# Fitting a minibinder to a STAS/SEC14 protein, edit by edit

The surface this binder covers is built from two helical stretches and the loops leading into them. It mixes exposed hydrophobic side chains with polar and charged ones, and it belongs to a STAS/SEC14 domain-containing protein from Pontibacter.

Target sequence: MRTKTFEKVLDSEYVTIRHCPDERLLWNEWKGAIPSGKLRAAVRFASEYVAANNIELILADFSRMHAPSREDQVWIARTGARILQHSKLRKVANLTSSDIFGQIALETIYDIAAETPLPCEVRNFISEQSAAEWLYSKER

The starting minibinder, 69 residues long: VRFDVNLDDPRLSPAGRRALRLFLARVYFQRYYGGDAAAMSPEDLARFRRQMKKFVGLTDDEIDAVLRQ

Backbone model:
Amino acid sequence: MRTKTFEKVLDSEYVTIRHCPDERLLWNEWKGAIPSGKLRAAVRFASEYVAANNIELILADFSRMHAPSREDQVWIARTGARILQHSKLRKVANLTSSDIFGQIALETIYDIAAETPLPCEVRNFISEQSAAEWLYSKER
Amino acid sequence: VRFDVNLDDPRLSPAGRRALRLFLARVYFQRYYGGDAAAMSPEDLARFRRQMKKFVGLTDDEIDAVLRQ
């Protein structure tokens, strides 16, 4: 990740979204306790960016983010899945921490998102290195 | 609030580790479900039970105790 050329496409107190056009890769870093309105706006932006720019790979780093409310988890799951269902997305690597509430939130989001078939495989990692290795591997 | 704790901390007794798991589940139940099992859908109850087993390591009896508060 660190050796690739990235363009910042969103940069705020709570989220930095970087695009590597050569790899069709988005690198999203989320930080802190994000207010509901800002969280939903950033998730919508990122999802729409994926669809509009033929993004195939996402590294989503939630390791510094506080778990969102249950209402926000449901909204994120359904809105994200609706936007992404016909996208070019192939793999999503989620980077988590040892924060148990964060891990539960992530599972809840993808459990609800599964109401809509997604075109991608999703895996959760604690290690950025393992996430990167999987994103660029041949395995599904 | 973040709960970055070691649920298997070997410095704690087995009773201490069980108490920590129950405490975590009660905090989660209060924060995300308002501590009100009657307001939860069957789908939410099933998800909560599965997640408390998977992420917190509770038994069904312990989960029932959390839901009763």

Each round edits the running best, which begins as this starting design. Nothing here is measured: the structures are predicted, and each edit's effect is inferred from how the computation rates the resulting interface.

## 1. What does F55R do?

F55R makes the modelled interaction weaker. Phe55, on the binder's second helix, rests against the target's Gln103, Ile104 and Glu107. Arginine could in principle pair with that glutamate, but the variant cannot be placed reliably on the target. A flexible, charged side chain seems a poor substitute for the flat ring.

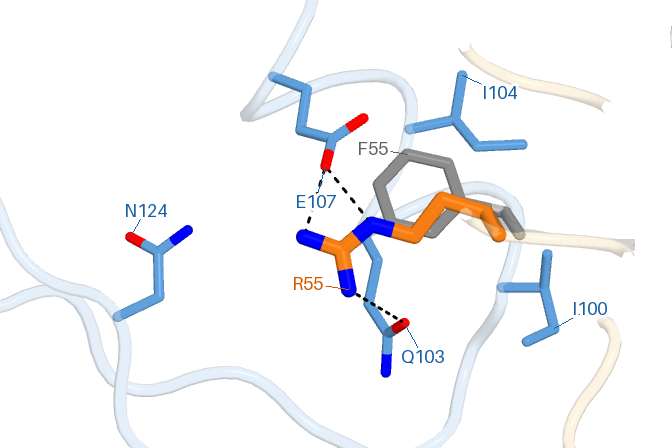
F55R, with the old side chain in gray, the new one in orange, and target residues including Gln103, Ile104 and Glu107 in blue. Each close-up shows one of several predicted models, with close polar atoms joined by dashes; the text counts only contacts that most of the models share.

## 2. How do Y28Q and M52E fare together?

With Y28Q and M52E, the design ranks far lower. Tyr28, on the binder's first helix, lies against the target's Phe101 and Ile104, while the binder's Met52 just grazes Ile104. No trustworthy arrangement emerges for the variant. Both edits put polar groups near hydrophobic surface, a likely cost, though their shares cannot be separated.

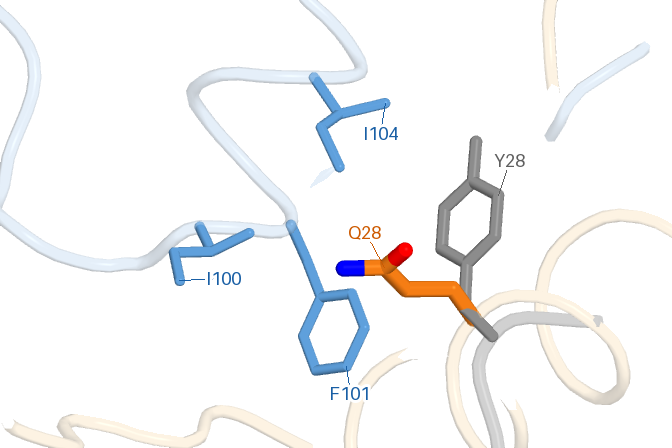
Y28Q beside the target's Ile100, Phe101 and Ile104.

## 3. What about Q51N with F55H?

Q51N plus F55H is predicted to destabilize the complex. The binder's Gln51 touches the target's Ile104 and hydrogen bonds to Glu107 and Thr108. The new geometry is uncertain, but asparagine may be too short to make those bonds, and histidine offers a smaller, more polar ring than phenylalanine.

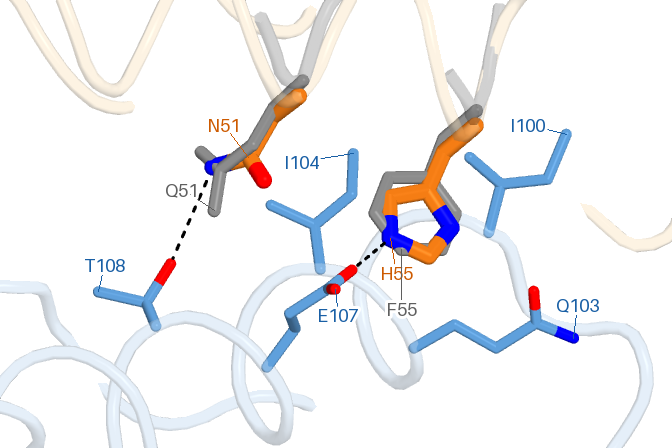
Q51N and F55H near the target's Gln103, Ile104, Glu107 and Thr108.

## 4. What happens with L24W?

L24W ranks lower than the running best. Leu24, in the binder's first helix, meets the target's Ile100 and Phe101. Tryptophan is also hydrophobic but much bulkier, so crowding is a plausible cause, although the prediction is too unsettled to show it.

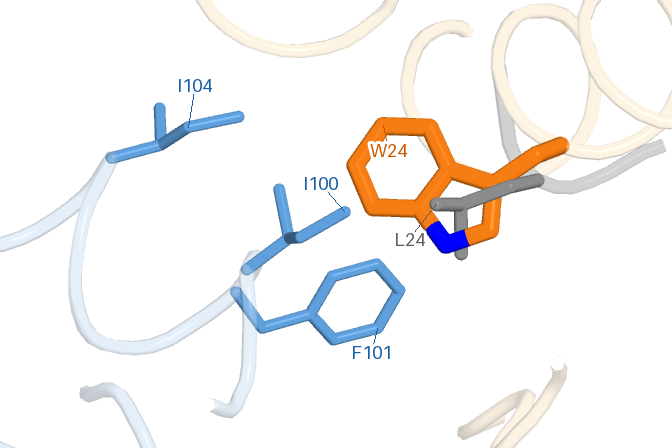
L24W with the target's Ile100, Phe101 and Ile104.

## 5. How does L24M compare?

L24M leaves the modelled interaction about as strong as before. Methionine keeps the contact with the target's Ile100 but gives up Phe101, which the binder's Arg31 now touches. The binder's Arg2 and Phe3 also lose hydrogen bonds to the target. The reshuffle has little net effect, and the edit is not kept.

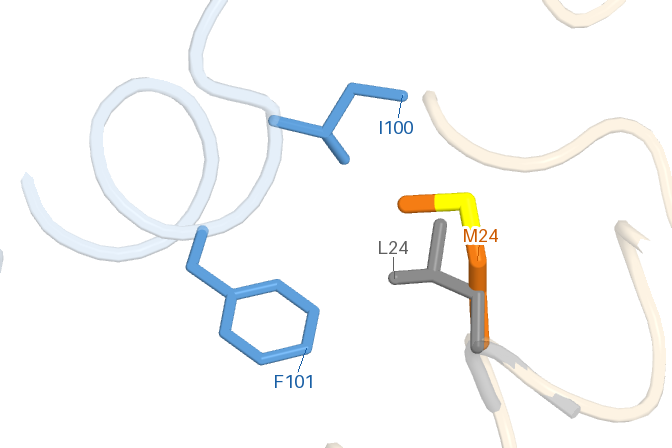
L24M next to the target's Ile100 and Phe101.

## 6. And L24V?

L24V ranks about level with the running best. The shorter valine loses the target's Ile100 and only brushes Phe101, suggesting that leucine's contacts contribute little. Binder position 24 appears to tolerate modest hydrophobic side chains better than a very large one. The starting design stays in place.

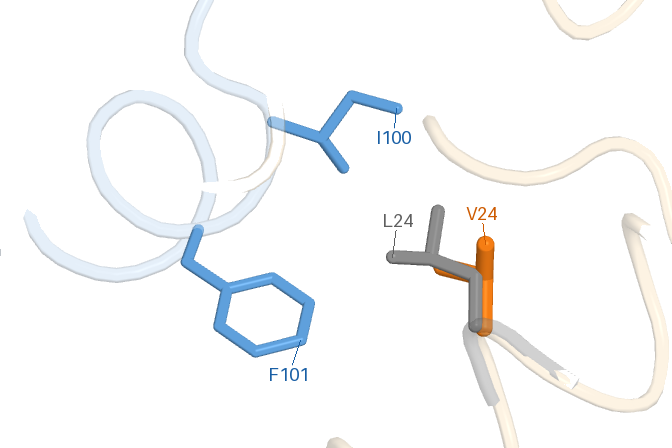
L24V alongside the target's Ile100 and Phe101.

## 7. What is the effect of F55M?

The modelled interaction gets weaker with F55M. Methionine keeps the position hydrophobic, yet the binder no longer settles into a clear placement. Hydrophobicity alone is apparently insufficient, and a broad ring may cover the target's Gln103, Ile104 and Glu107 better than a narrow chain.

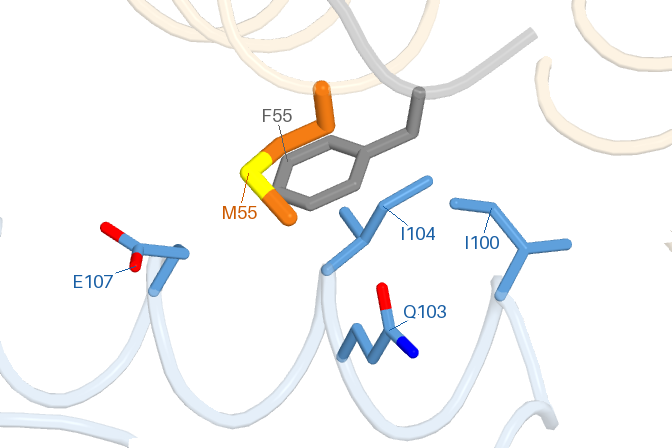
F55M with the target's Ile100, Gln103, Ile104 and Glu107.

## 8. What comes of Y32K with R47M?

Y32K and R47M together are predicted to destabilize the complex severely. The binder's Tyr32 sits against the target's Ser69, Arg70 and Phe101, while its Arg47 touches the target's Thr108 and forms a salt bridge with Asp111. The variant's contacts cannot be read reliably. Lysine could repel Arg70, and methionine cannot make the salt bridge, so either edit or both may be responsible.

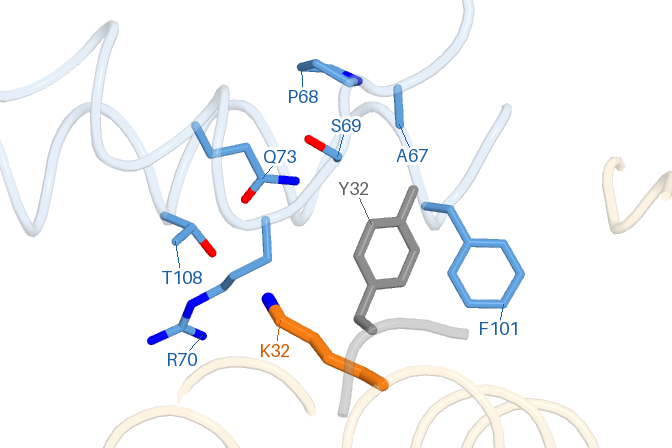
Y32K among target residues including Ser69, Arg70 and Phe101.

## 9. What does F3H do in the binder's opening loop?

F3H ranks higher and becomes the running best. The binder's Phe3 touches the target's Phe101 and uses its backbone to hydrogen bond with Asp99 and Ile100. Histidine merely skims the target's Ser98, and the binder's Arg2 loses its contacts with the target's Ser63, His66 and Ser97. These losses do not explain the improvement.

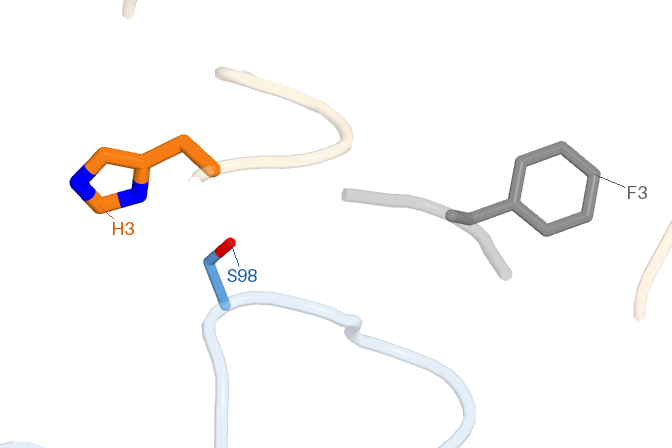
F3H near the target's Ser98, with the old binder laid onto the new pose.

## 10. How do F55Y and V56F play out?

With F55Y and V56F the modelled interaction gets stronger, and both edits are carried forward. Tyr55 keeps the old ring's contacts, reaches the target's Ile100 and adds a hydrogen bond to Glu107. Next door on the binder, Val56 hardly reaches Ile100, whereas Phe56 lies against Ile100, Phe101 and Ile104. Fuller hydrophobic coverage and the new bond could both help, but neither edit is tested alone.

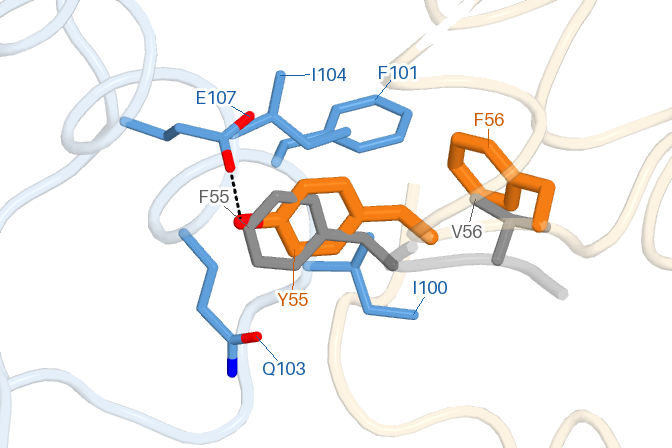
F55Y and V56F with the target's Ile100, Phe101, Gln103, Ile104 and Glu107.

## 11. What follows from Q51E?

Q51E ranks far lower, and no dependable model of the complex results. Glutamate has nearly glutamine's shape, but replaces an amide that can donate hydrogen bonds with a negative charge. Since the binder's Gln51 bonds to the target's Glu107 and Thr108, the likely problem is a lost donor combined with repulsion from Glu107.

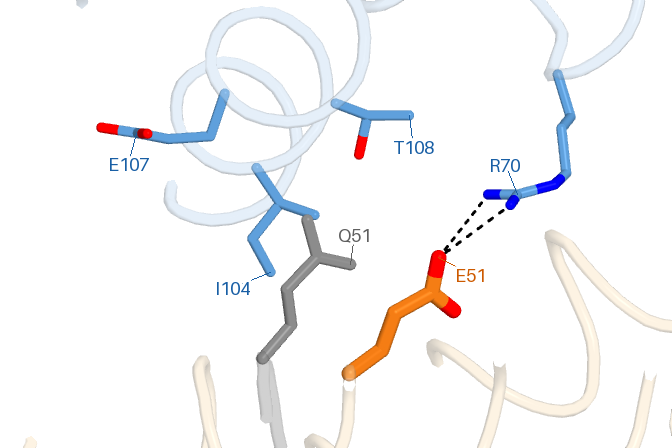
Q51E with the target's Arg70, Ile104, Glu107 and Thr108.

## 12. How does D44W fare?

D44W is predicted to stabilize the complex and joins the running best. Asp44, on the binder's second helix, forms a salt bridge with the target's Arg70. Tryptophan instead leans on that arginine and extends to Val74, Thr108 and Ile112, spanning both target helices. The binder also gains backbone hydrogen bonds from His3 and Tyr32 to the target's Ile100 and Arg70, respectively. Burying this much surface plausibly outweighs the lost charge pair.

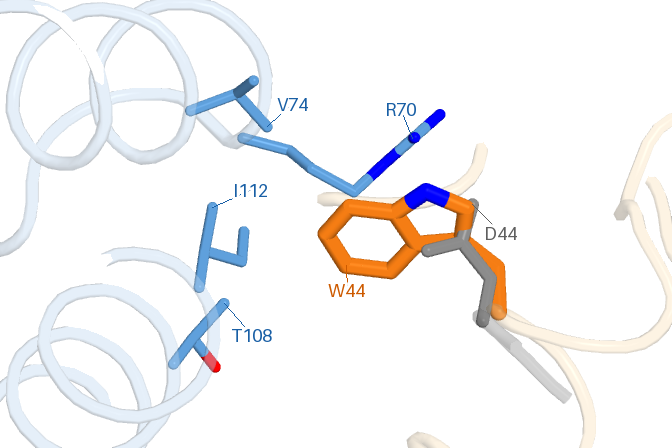
D44W beside the target's Arg70, Val74, Thr108 and Ile112.

## 13. What about W44R at the same position?

The modelled interaction gets much weaker with W44R. Tryptophan's contacts across the two helices disappear, and the new arginine places its positive charge close to the target's Arg70. Lost packing plus repulsion would account for the drop, and Trp44 stays.

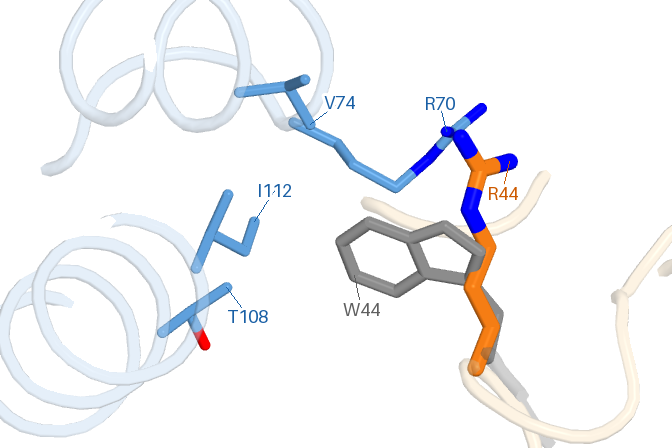
W44R with the target's Arg70, Val74, Thr108 and Ile112.

## 14. What do Q51W and M52I do together?

Q51W with M52I ranks far below the running best. The binder's Trp51 touches the target's Ile104, Glu107, Thr108 and Asp111, keeping a hydrogen bond to Thr108 but losing the one to Glu107. Ile52 makes no lasting contact with the target.

Elsewhere on the binder, Arg2 recovers its early contacts, while Phe56 parts from the target's Phe101. The bulky ring may disturb the neighbouring fit, though M52I could contribute too.

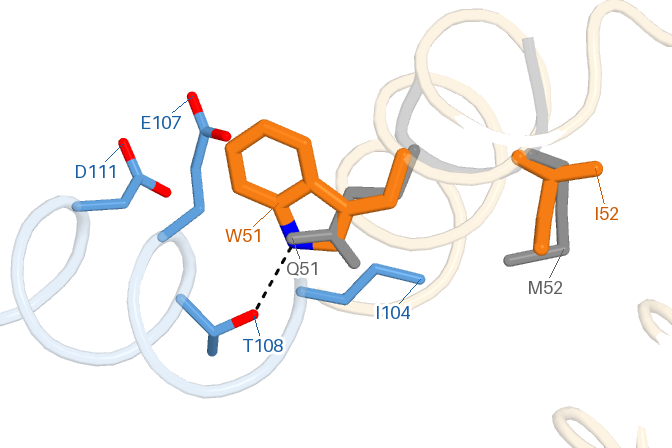
Q51W and M52I near the target's Ile104, Glu107, Thr108 and Asp111.

## 15. Where do H3I and Y28M lead?

H3I plus Y28M is predicted to destabilize the complex greatly. The binder's His3 by now touches the target's Phe101; isoleucine does too, but loses the backbone hydrogen bond to Ile100. Met28 retains tyrosine's target partners, Phe101 and Ile104, yet the binder's Phe56 loses Phe101. Touching the same residues may not mean fitting them equally well, but the effect cannot be assigned to one edit.

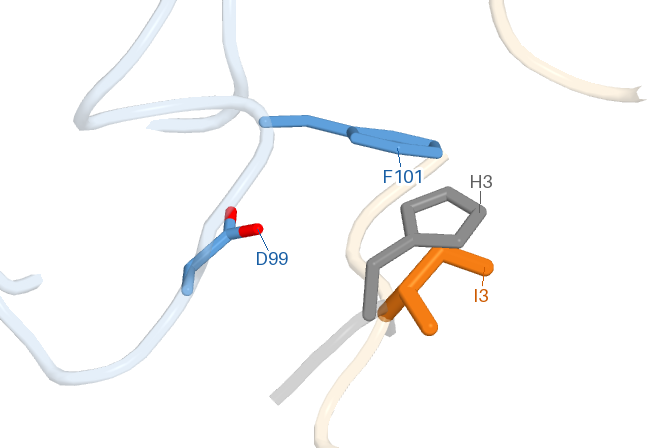
H3I beside the target's Asp99 and Phe101.

## 16. What does R47L change?

R47L makes the modelled interaction far weaker. The salt bridge from the binder's Arg47 to the target's Asp111 is gone, and leucine makes only glancing contact with Thr108 and Asp111. The binder's His3 also loses its backbone bond to the target's Ile100. Although the binder's Glu43 is no longer close to the like-charged Glu115 of the target, that does not compensate. This single edit suggests that position 47 needs a long, positive side chain.

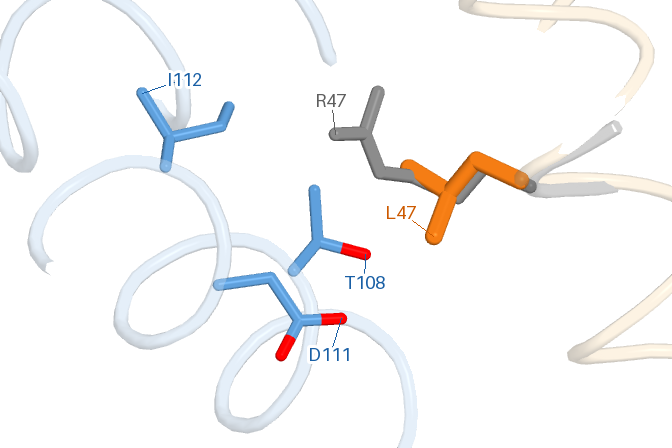
R47L with the target's Thr108, Asp111 and Ile112.

## 17. How does the design respond to Y28P and Q51L?

The Y28P and Q51L variant ranks much lower and has no convincing placement on the target. Proline removes the ring facing the target's Phe101 and Ile104, and it tends to disrupt helices. Leucine cannot reproduce glutamine's hydrogen bonds to the target's Glu107 and Thr108. Either could be costly.

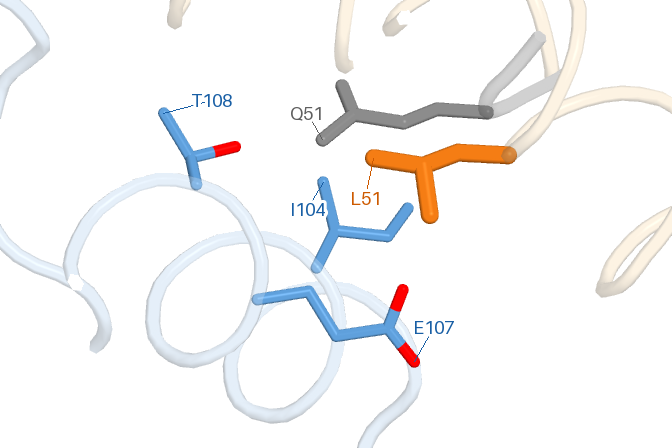
Q51L near the target's Ile104, Glu107 and Thr108.

## 18. What happens with L7H and Y55L?

L7H with Y55L sharply weakens the modelled interaction. Leu7, in a binder loop, touches the target's Ile100, but histidine holds no steady contact. Leu55 keeps only Ile104 among tyrosine's target partners, losing the Glu107 hydrogen bond. The binder's Gln51 and Phe56 also slip off Ile104 and Phe101, respectively. Together, the edits seem to loosen the cover over the hydrophobic patch.

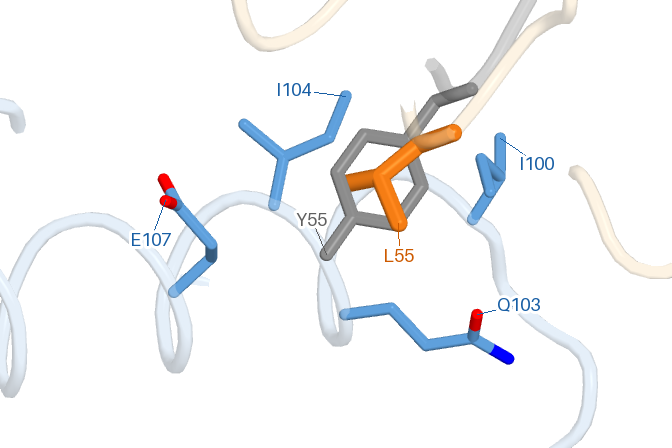
Y55L with the target's Ile100, Gln103, Ile104 and Glu107.

## What does this target want from a binder?

The overall best is the design from round 12, which carries F3H, D44W, F55Y and V56F. It ranks far higher than the start, and its interface is predicted with confidence.

Final sequence: VRHDVNLDDPRLSPAGRRALRLFLARVYFQRYYGGDAAAMSPEWLARFRRQMKKYFGLTDDEIDAVLRQ

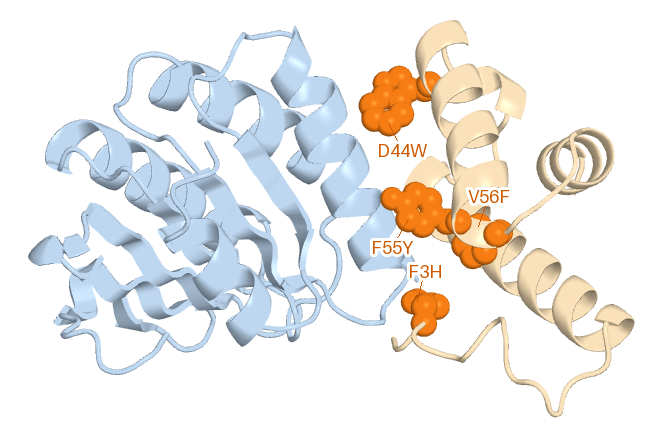
The final complex, with the target in pale blue, the binder in pale orange and the side chains that differ from the start as orange spheres.

The predictions favor aromatic cover over the target's Ile100, Phe101 and Ile104, supplied by the binder's Tyr28, Tyr32, Tyr55 and Phe56. The case for a ring is clearest at position 55, since the others change only in paired edits. They also favor a large aromatic at binder position 44, bridging from the target's Arg70 and Val74 to Thr108 and Ile112.

Along the target's acidic stretch, the preferred partners are positive charges and hydrogen bond donors. The binder's Arg47, Arg50 and Lys54 form salt bridges with the target's Glu107 or Asp111, and the neutral amide of the binder's Gln51 bonds to Glu107 and Thr108. Histidine is favored at binder position 3 for unclear reasons, while position 24 accepts leucine, methionine or valine.

On the binder, the predictions argue against a negative charge at 51, arginine at 44 or 55, tryptophan at 24, and giving up either the salt bridge at 47 or the ring at 55.